A binder for this site on the Nlp/P60 hydrolase from Alicyclobacillaceae faces a surface of mixed chemistry, where aromatic and aliphatic side chains lie among polar and charged groups on loops and helices. Covering the nonpolar parts is generally favorable, but any polar group buried along with them gives up water and needs a new partner.

Target sequence: MSEGTSATTTSGQVSTSTAGSATTSSQLPPGVRYDSSVHPLAPLNASYQAKVDAVLQVAKGKLGTPYIWGHNEDRGQYGFDCSNYTAYVYHHALGYKMSGASQVQYHSVGTPVPIKNMRPGDLVIMDKGGHVGIYVGNGQMIQEGGGLKKVGYLPLHPGSYWYKHITVVKRMF

Starting design, a helical minibinder of 67 residues: SREEAERRIREQLEYMRDQIRETLEVLLKINGGTLSEEQFKDFIQFVKDMRKKFREFVERVEEEDRQ

Here is the predicted structure of the unmutated complex.
């Protein structure tokens, strides 16, 4: 068994960024601090698609988890409400520590983008912070509650109930 | 158990307090230290919704304690 360091045979001159400063903290959206202690699935400098994949993986790992107001599994509680679920997902996927309060997510987390530019990984605020979810593409969101009383998928395409209730879409990465 | 129920109620009460405080602080920061009339009405509705959720939680805990 070769030494554990042999896997780093970097091909060629990837040092194109040798002049780059270590400004990884500037890669965080508003209202988020970085927490590496949870061993996020994707690092701060991961590609967009890698971050999407990490978010989807964490989100799907909780499918079926029942809605329990005020609960967050980050606090050792079983279940989630809508905004504690979104906070949990970004935390474990990306290391993004953010408020579990839906009103704080609405007003201060992420960067607003036009609804028509919504893309996978975006945090979706509905009913002025009465509900939140994560857009996962193909006209769907994954979310906790929203009428399902559990983590699950709901439609979020133009014409669907929750799409008509979008207040703002928040870009998280 | 009754001890467990009491602990759960305390935790959720503190959660409600913290969420209301945090939300108010954020809204004031965004608006330079005041709320518009519309924002104030929205905040009051949020507080009412939180109290309703807490009441429902306590009722569920009470029901569980009766087995």
């Amino acid at each position: 068994m070769s030494e554990g360091t042999s896997a780093t045979t970097t091909s060629g001159q990837v040092s194109t960024s040798t002049a780059g400063s270590a400004t990884t903290s500037s890669q965080l959206p508003p209202g988020v601090r970085y927490d590496s202690s949870v061993h996020p699935l994707a690092p701060l400098n991961a590609s967009y698609q890698a971050k999407v994949d990490a978010v989807l993986q964490v989100a799907k790992g909780k499918l079926g988890t029942p809605y329990i107001w005020g609960h967050n599994e980050d606090r050792g509680q079983y279940g989630f409400d809508c905004s504690n679920y979104t906070a949990y997902v970004y935390h474990h996927a990306l290391g993004y520590k953010m408020s579990g309060a839906s009103q704080v997510q609405y007003h201060s987390v992420g960067t607003p983008v036009p609804i028509k530019n919504m893309r996978p990984g975006d945090l979706v605020i509905m009913d002025k912070g009465g509900h939140v979810g994560i857009y996962v593409g193909n006209g769907q969101m994954i979310q906790e509650g929203g009428g399902l009383k559990k983590v699950g998928y709901l439609p979020l395409h133009p014409g669907s109930y929750w799409y008509k209730h979008i207040t703002v879409v928040k870009r998280m990465f | 158990s009754r001890e467990e129920a009491e602990r759960r109620i305390r935790e959720q009460l503190e959660y409600m307090r913290d969420q209301i405080r945090e939300t108010l602080e954020v809204l004031l920061k965004i608006n330079g230290g005041t709320l518009s009339e519309e924002q104030f009405k929205d905040f009051i509705q949020f507080v009412k919704d939180m109290r309703k959720k807490f009441r429902e939680f306590v009722e569920r805990v009470e029901e569980e304690d009766r087995q």

All complexes described here are computed models, and the binding outcomes are predictions drawn from them, not measurements. Each variant carries a single substitution and is compared with the parent sequence, meaning the best design up to that point.

## Lys53 to Tyr

The Lys53 to Tyr variant is predicted to behave as a compromised binder. In the parent sequence, Lys53 on helix 2 lies against target Trp69, whereas the variant cannot be placed on the target with confidence. A flexible lysine chain may fit beside the indole more easily than a rigid ring does. Lys53 stays.

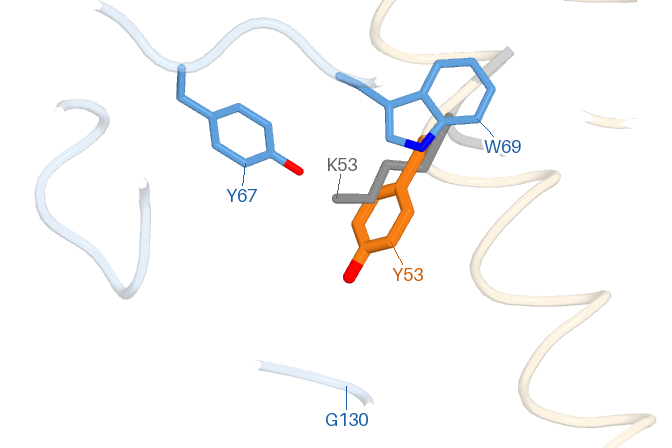
Lys53 to Tyr near target Tyr67, Trp69 and Gly130, with the old side chain in gray, the new one in orange and target residues in blue. The close-ups each come from a single predicted structure, whose polar contacts are dashed; the text counts only contacts that most of the models share.

## Leu27 to Thr

With Leu27 changed to Thr, the binder is expected to bind less tightly. Leu27, on helix 1, rests against target His107, and the variant has no reliable bound model. Threonine is shorter and more polar, so it probably covers the histidine ring less well. Leucine is retained.

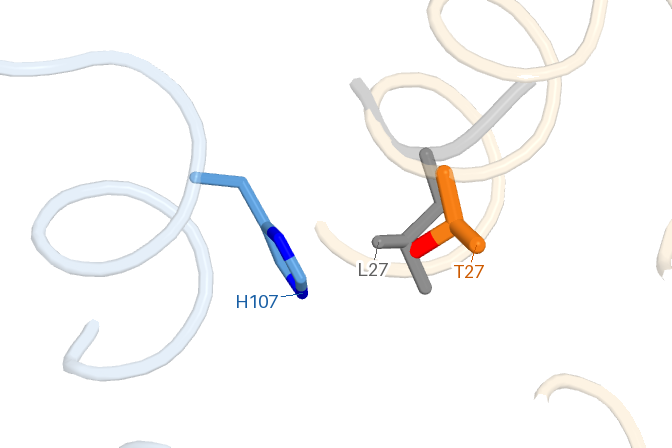
Leu27 to Thr, shown with target His107.

## Gln12 to Gly

When Gln12 to Gly is assessed, the modelled binder far outperforms the parent sequence. Gln12, on helix 1, hydrogen bonds to the backbone of target Trp69, a residue that glycine only grazes. Elsewhere, binder Tyr15 gains a hydrogen bond to target Asp81, and binder Glu38 loses its salt bridge to target Lys128.

Glycine usually destabilizes a helix, so the gain suggests that removing the side chain lets this region settle better against the target loop. Gly12 is carried forward.

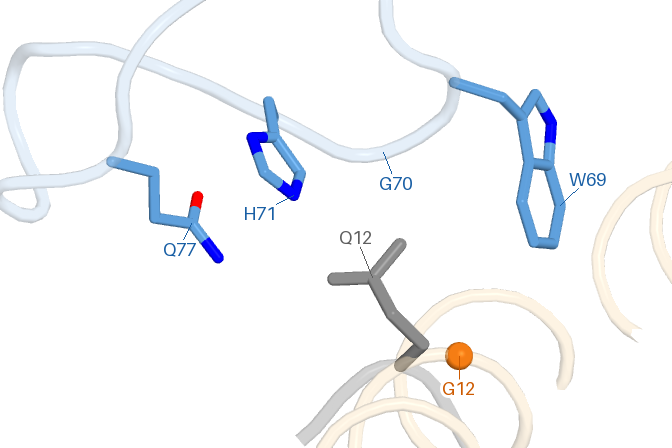
Gln12 to Gly, shown with target Trp69, Gly70, His71 and Gln77.

## Val26 to Pro

What Val26 to Pro does is sharply reduce predicted binding. Val26, on helix 1, makes a nonpolar contact with target Val104, and no dependable placement emerges for the variant. Proline lacks the backbone NH that helical hydrogen bonding requires, and it may distort this stretch of the interface. Val26 stays.

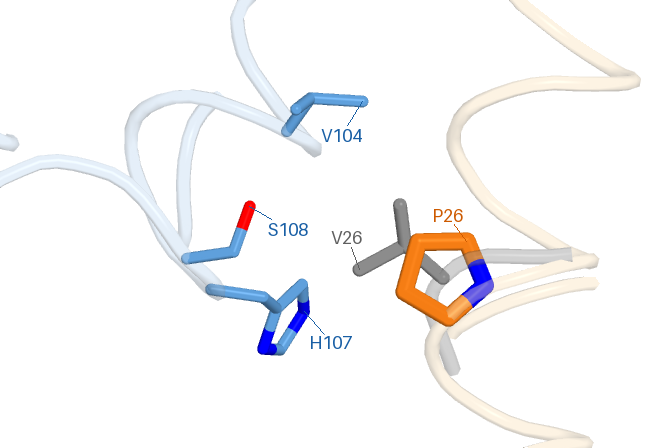
Val26 to Pro, with the variant overlaid on the parent's pose beside target Val104, His107 and Ser108.

## Phe57 to Tyr

Once Phe57 to Tyr is in the sequence, predicted affinity is higher. Either ring at this helix 2 position lies against target Trp69, so the contacts do not explain the gain. Tyrosine preserves the aromatic surface and adds a hydroxyl, which may suit the partly polar loop nearby. Tyr57 joins Gly12 in the parent sequence.

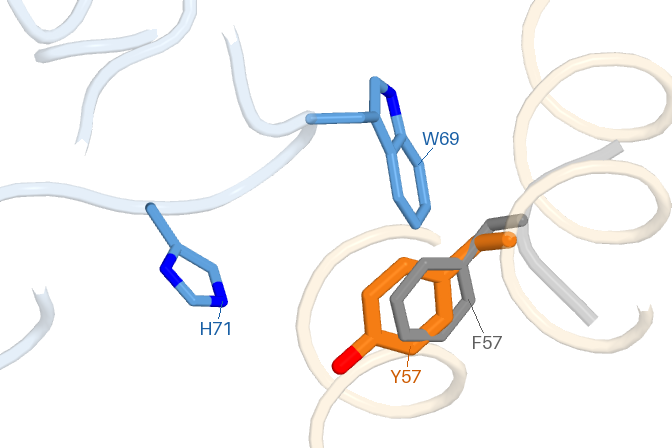
Phe57 to Tyr, shown with target Trp69 and His71.

## Met50 to Gln

For Met50 to Gln, the direction of predicted binding is upward. Methionine on helix 2 simply leans on target Trp69, whereas glutamine hydrogen bonds to it. Binder Tyr57 also gains a hydrogen bond to target His71. Glutamine has a reach similar to methionine's, and its amide plausibly satisfies a polar group that methionine could only cover. Gln50 is carried forward.

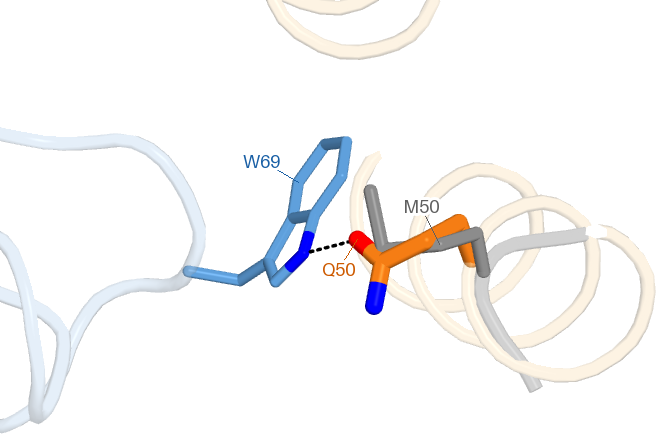
Met50 to Gln, shown with target Trp69.

## Asp42 to Tyr

The Asp42 to Tyr variant behaves as a weaker binder in the models. Asp42, on helix 2, forms a salt bridge with target Lys128, while tyrosine instead contacts and hydrogen bonds to target Gln103. Binder Val26 gains contact with target His107, and binder Glu22 loses its packing against target Val104. The new interactions apparently do not repay these losses, and Asp42 is kept.

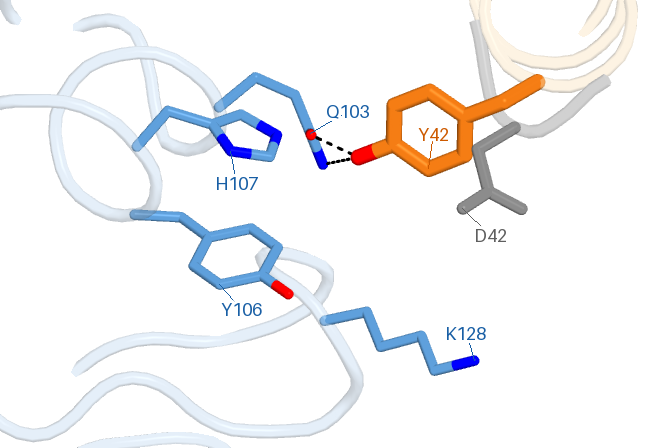
Asp42 to Tyr, shown with target Gln103, Tyr106, His107 and Lys128.

## Gln50 to Asn

With Gln50 changed to Asn, the binder is expected to hold the target less tightly. The hydrogen bond from helix 2 to target Trp69 gives way to a marginal contact. Asparagine offers the same amide on a chain one methylene shorter, which suggests that reach matters as well as polarity. Gln50 remains.

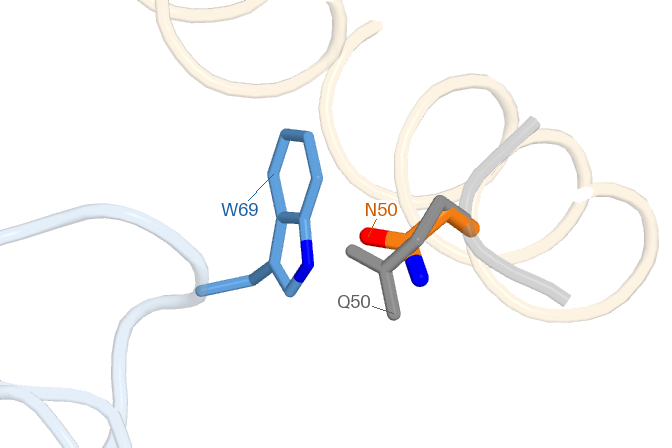
Gln50 to Asn, shown with target Trp69.

## Arg66 to Lys

When Arg66 to Lys is assessed, the modelled binder performs much like the parent sequence. Neither residue, at the end of helix 2, makes a persistent contact with the target, and the positive charge is conserved. The substitution is not adopted.

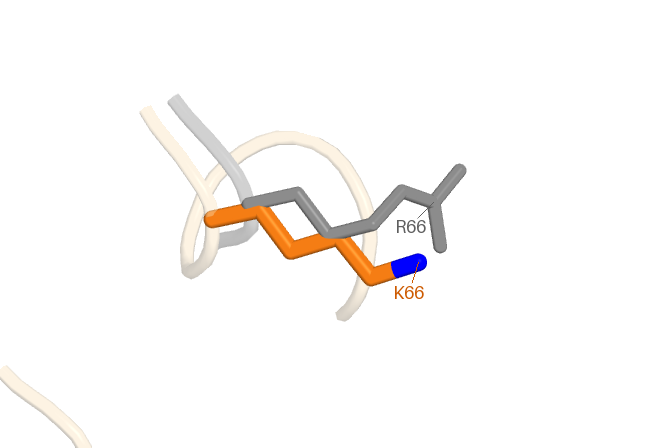
Arg66 to Lys, with no target residue near enough to be drawn.

## Glu22 to Met

The effect of Glu22 to Met is to reduce predicted binding. Glu22, on helix 1, hydrogen bonds to target Ser99 and lies along target Val104. Methionine only brushes target Ala101 and Val104, although binder Val26 picks up contact with target His107. Glutamate seems to match this mixed patch, offering a carboxylate to the serine and methylenes to the valine, and it is retained.

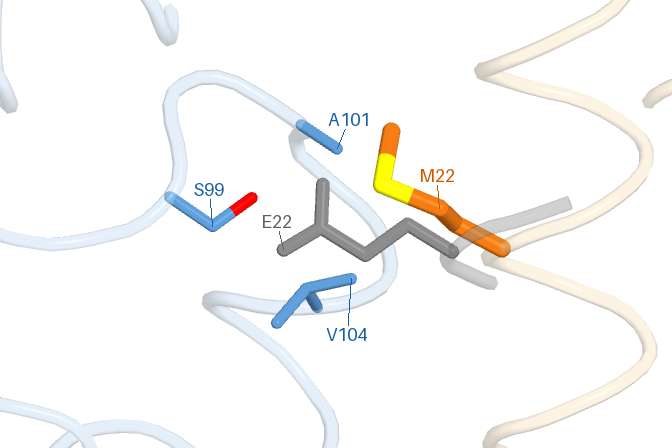
Glu22 to Met, shown with target Ser99, Ala101 and Val104.

## Leu27 to His

Once Leu27 to His is in the sequence, computed affinity is much lower. Histidine still meets target His107, as leucine does, and binder Val26 now does too. However, binder Glu22 no longer packs against target Val104, and binder Gln50 loses its hydrogen bond to target Trp69.

These wider changes suggest a shift in how the binder sits. Together with the threonine result, they point to a preference for a nonpolar side chain of leucine's shape. Leu27 stays.

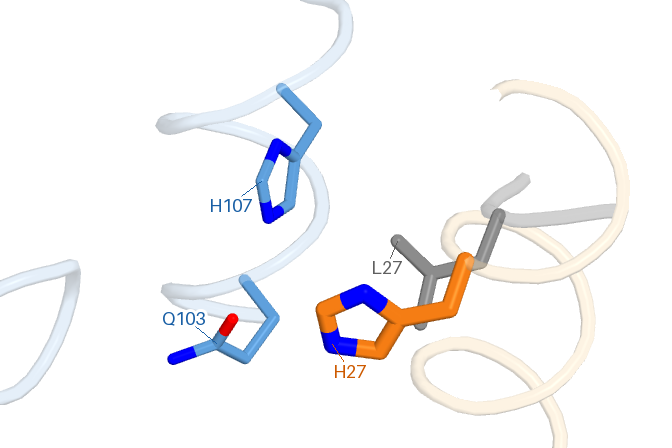
Leu27 to His, shown with target Gln103 and His107.

## Tyr15 to Gln

For Tyr15 to Gln, predicted binding moves downward. Tyr15, on helix 1, covers target Trp69 and Gly70 and hydrogen bonds to target Asp81. Glutamine replaces these interactions with a hydrogen bond to target Arg75, and the bond between binder Gln50 and target Trp69 also disappears. An amide probably cannot stand in for both the broad ring and its distant hydroxyl. Tyr15 is kept.

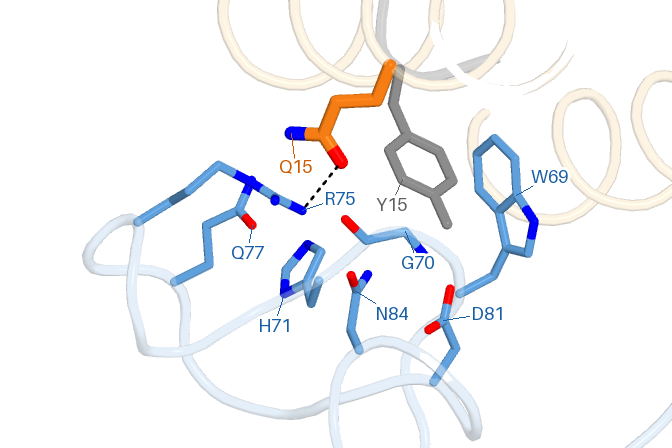
Tyr15 to Gln, shown with target residues including Trp69, Gly70, Arg75 and Asp81.

## Phe46 to Met

The Phe46 to Met variant is predicted to be roughly equivalent to the parent sequence. Both side chains extend from helix 2 to rest on target Gln103, suggesting that nonpolar bulk suffices here without an aromatic ring. The parent sequence keeps Phe46.

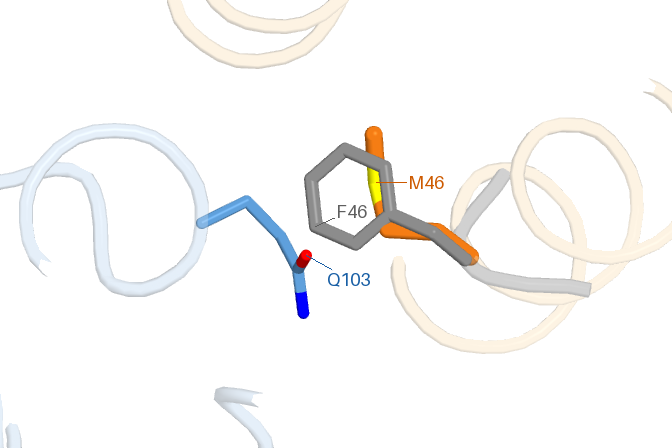
Phe46 to Met, shown with target Gln103.

## Val26 to Asp

With Val26 changed to Asp, looser binding is expected. Aspartate preserves valine's contact with target Val104 and adds a hydrogen bond to target Ser108. The cost of stripping water from a carboxylate beside a nonpolar residue probably exceeds what that bond returns. Valine is retained.

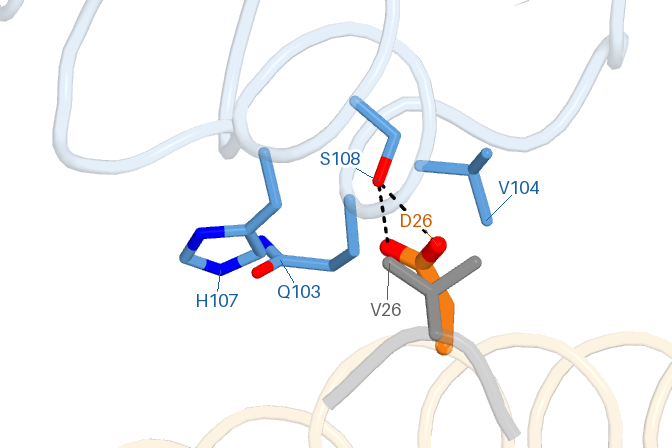
Val26 to Asp, shown with target Gln103, Val104, His107 and Ser108.

## Arg60 to Val

When Arg60 to Val is assessed, predicted performance is about level with the parent sequence. Arg60, on helix 2, hydrogen bonds to the backbone of target Tyr67 and lies against target Ile68, while valine makes no lasting contact. The arginine's interactions may bring little net benefit, perhaps because immobilizing a long, flexible side chain has its own cost. Arg60 stays.

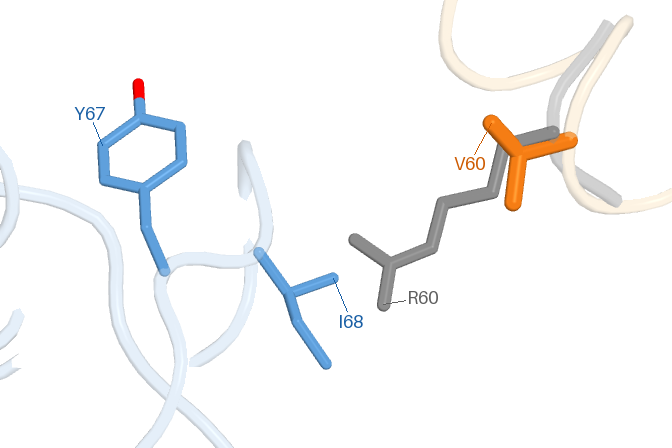
Arg60 to Val, shown with target Tyr67 and Ile68.

## Phe54 to Ile

What Phe54 to Ile does is weaken modelled binding. Both residues at this helix 2 position touch target Trp69, so the contacts alone do not account for the decline. A flat aromatic ring may complement the indole better than a branched aliphatic chain. Phe54 is kept.

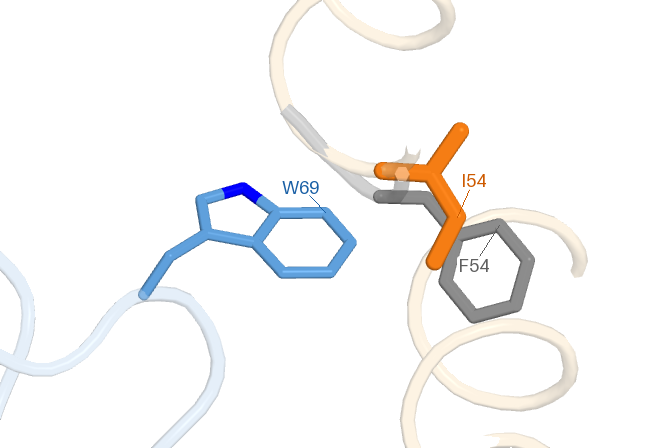
Phe54 to Ile, shown with target Trp69.

## Val26 to Tyr

Once Val26 to Tyr is in the sequence, expected affinity is far lower. Valine sits against target Val104, but the tyrosine variant yields no trustworthy complex, possibly because the ring is too large for the space. With the proline and aspartate results, this suggests that the position needs a compact, nonpolar residue compatible with a helix. Val26 remains.

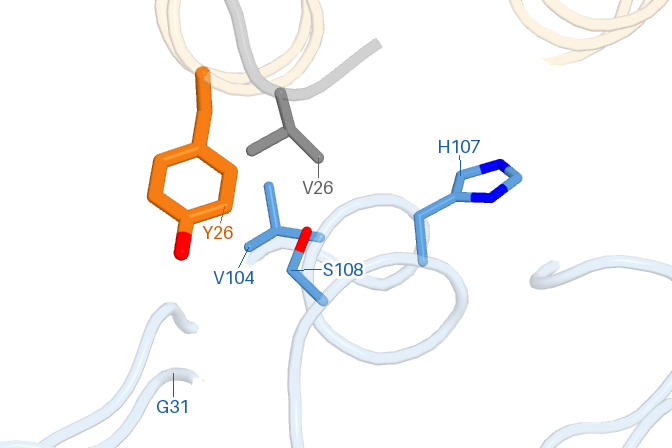
Val26 to Tyr, shown with target Gly31, Val104, His107 and Ser108.

## The resulting design and the target's preferences

The best design overall combines Gln12 to Gly, Phe57 to Tyr and Met50 to Gln. It is predicted to bind far better than the starting design, and its interface is modelled with confidence.

Final sequence: SREEAERRIREGLEYMRDQIRETLEVLLKINGGTLSEEQFKDFIQFVKDQRKKFREYVERVEEEDRQ

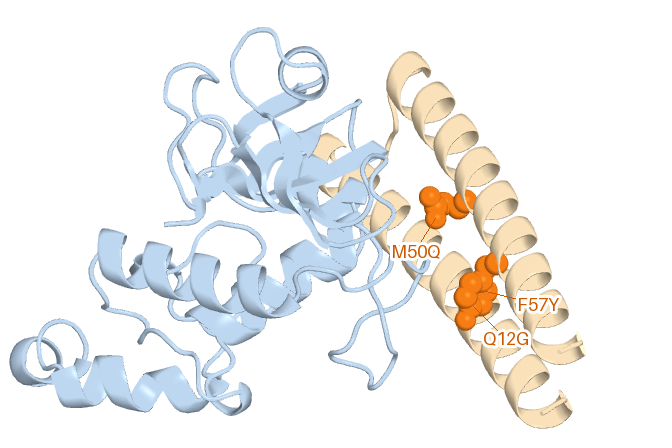
The final complex, with the target in pale blue, the binder in pale orange and side chains that differ from the starting design as orange spheres.

The predictions favor a binder that surrounds target Trp69 with both packing and well-placed hydrogen bonds. On the binder, this means tyrosines at 15 and 57, which reach target Asp81 and His71 respectively, an aromatic ring at 54, lysine over tyrosine at 53, and an amide with glutamine's length at 50. Glycine is strongly preferred to glutamine at 12, probably because it leaves room.

Along the target helix bearing Val104 and His107, the predictions favor nonpolar binder residues of the size of Val26 and Leu27. Nearby, they favor the binder's acidic Glu22 and Asp42, paired with target Ser99 and Lys128. Binder Met16, Gln19, Thr23 and Ile30 also make contact but are untested, while positions 46, 60 and 66 tolerate the substitutions tried.

The models argue against proline, a large ring or a negative charge at binder position 26, polar replacements at 27, and giving up the carboxylates at 22 and 42. They also caution against valuing a hydrogen bond in isolation, since several variants that form a new one are predicted to bind less well.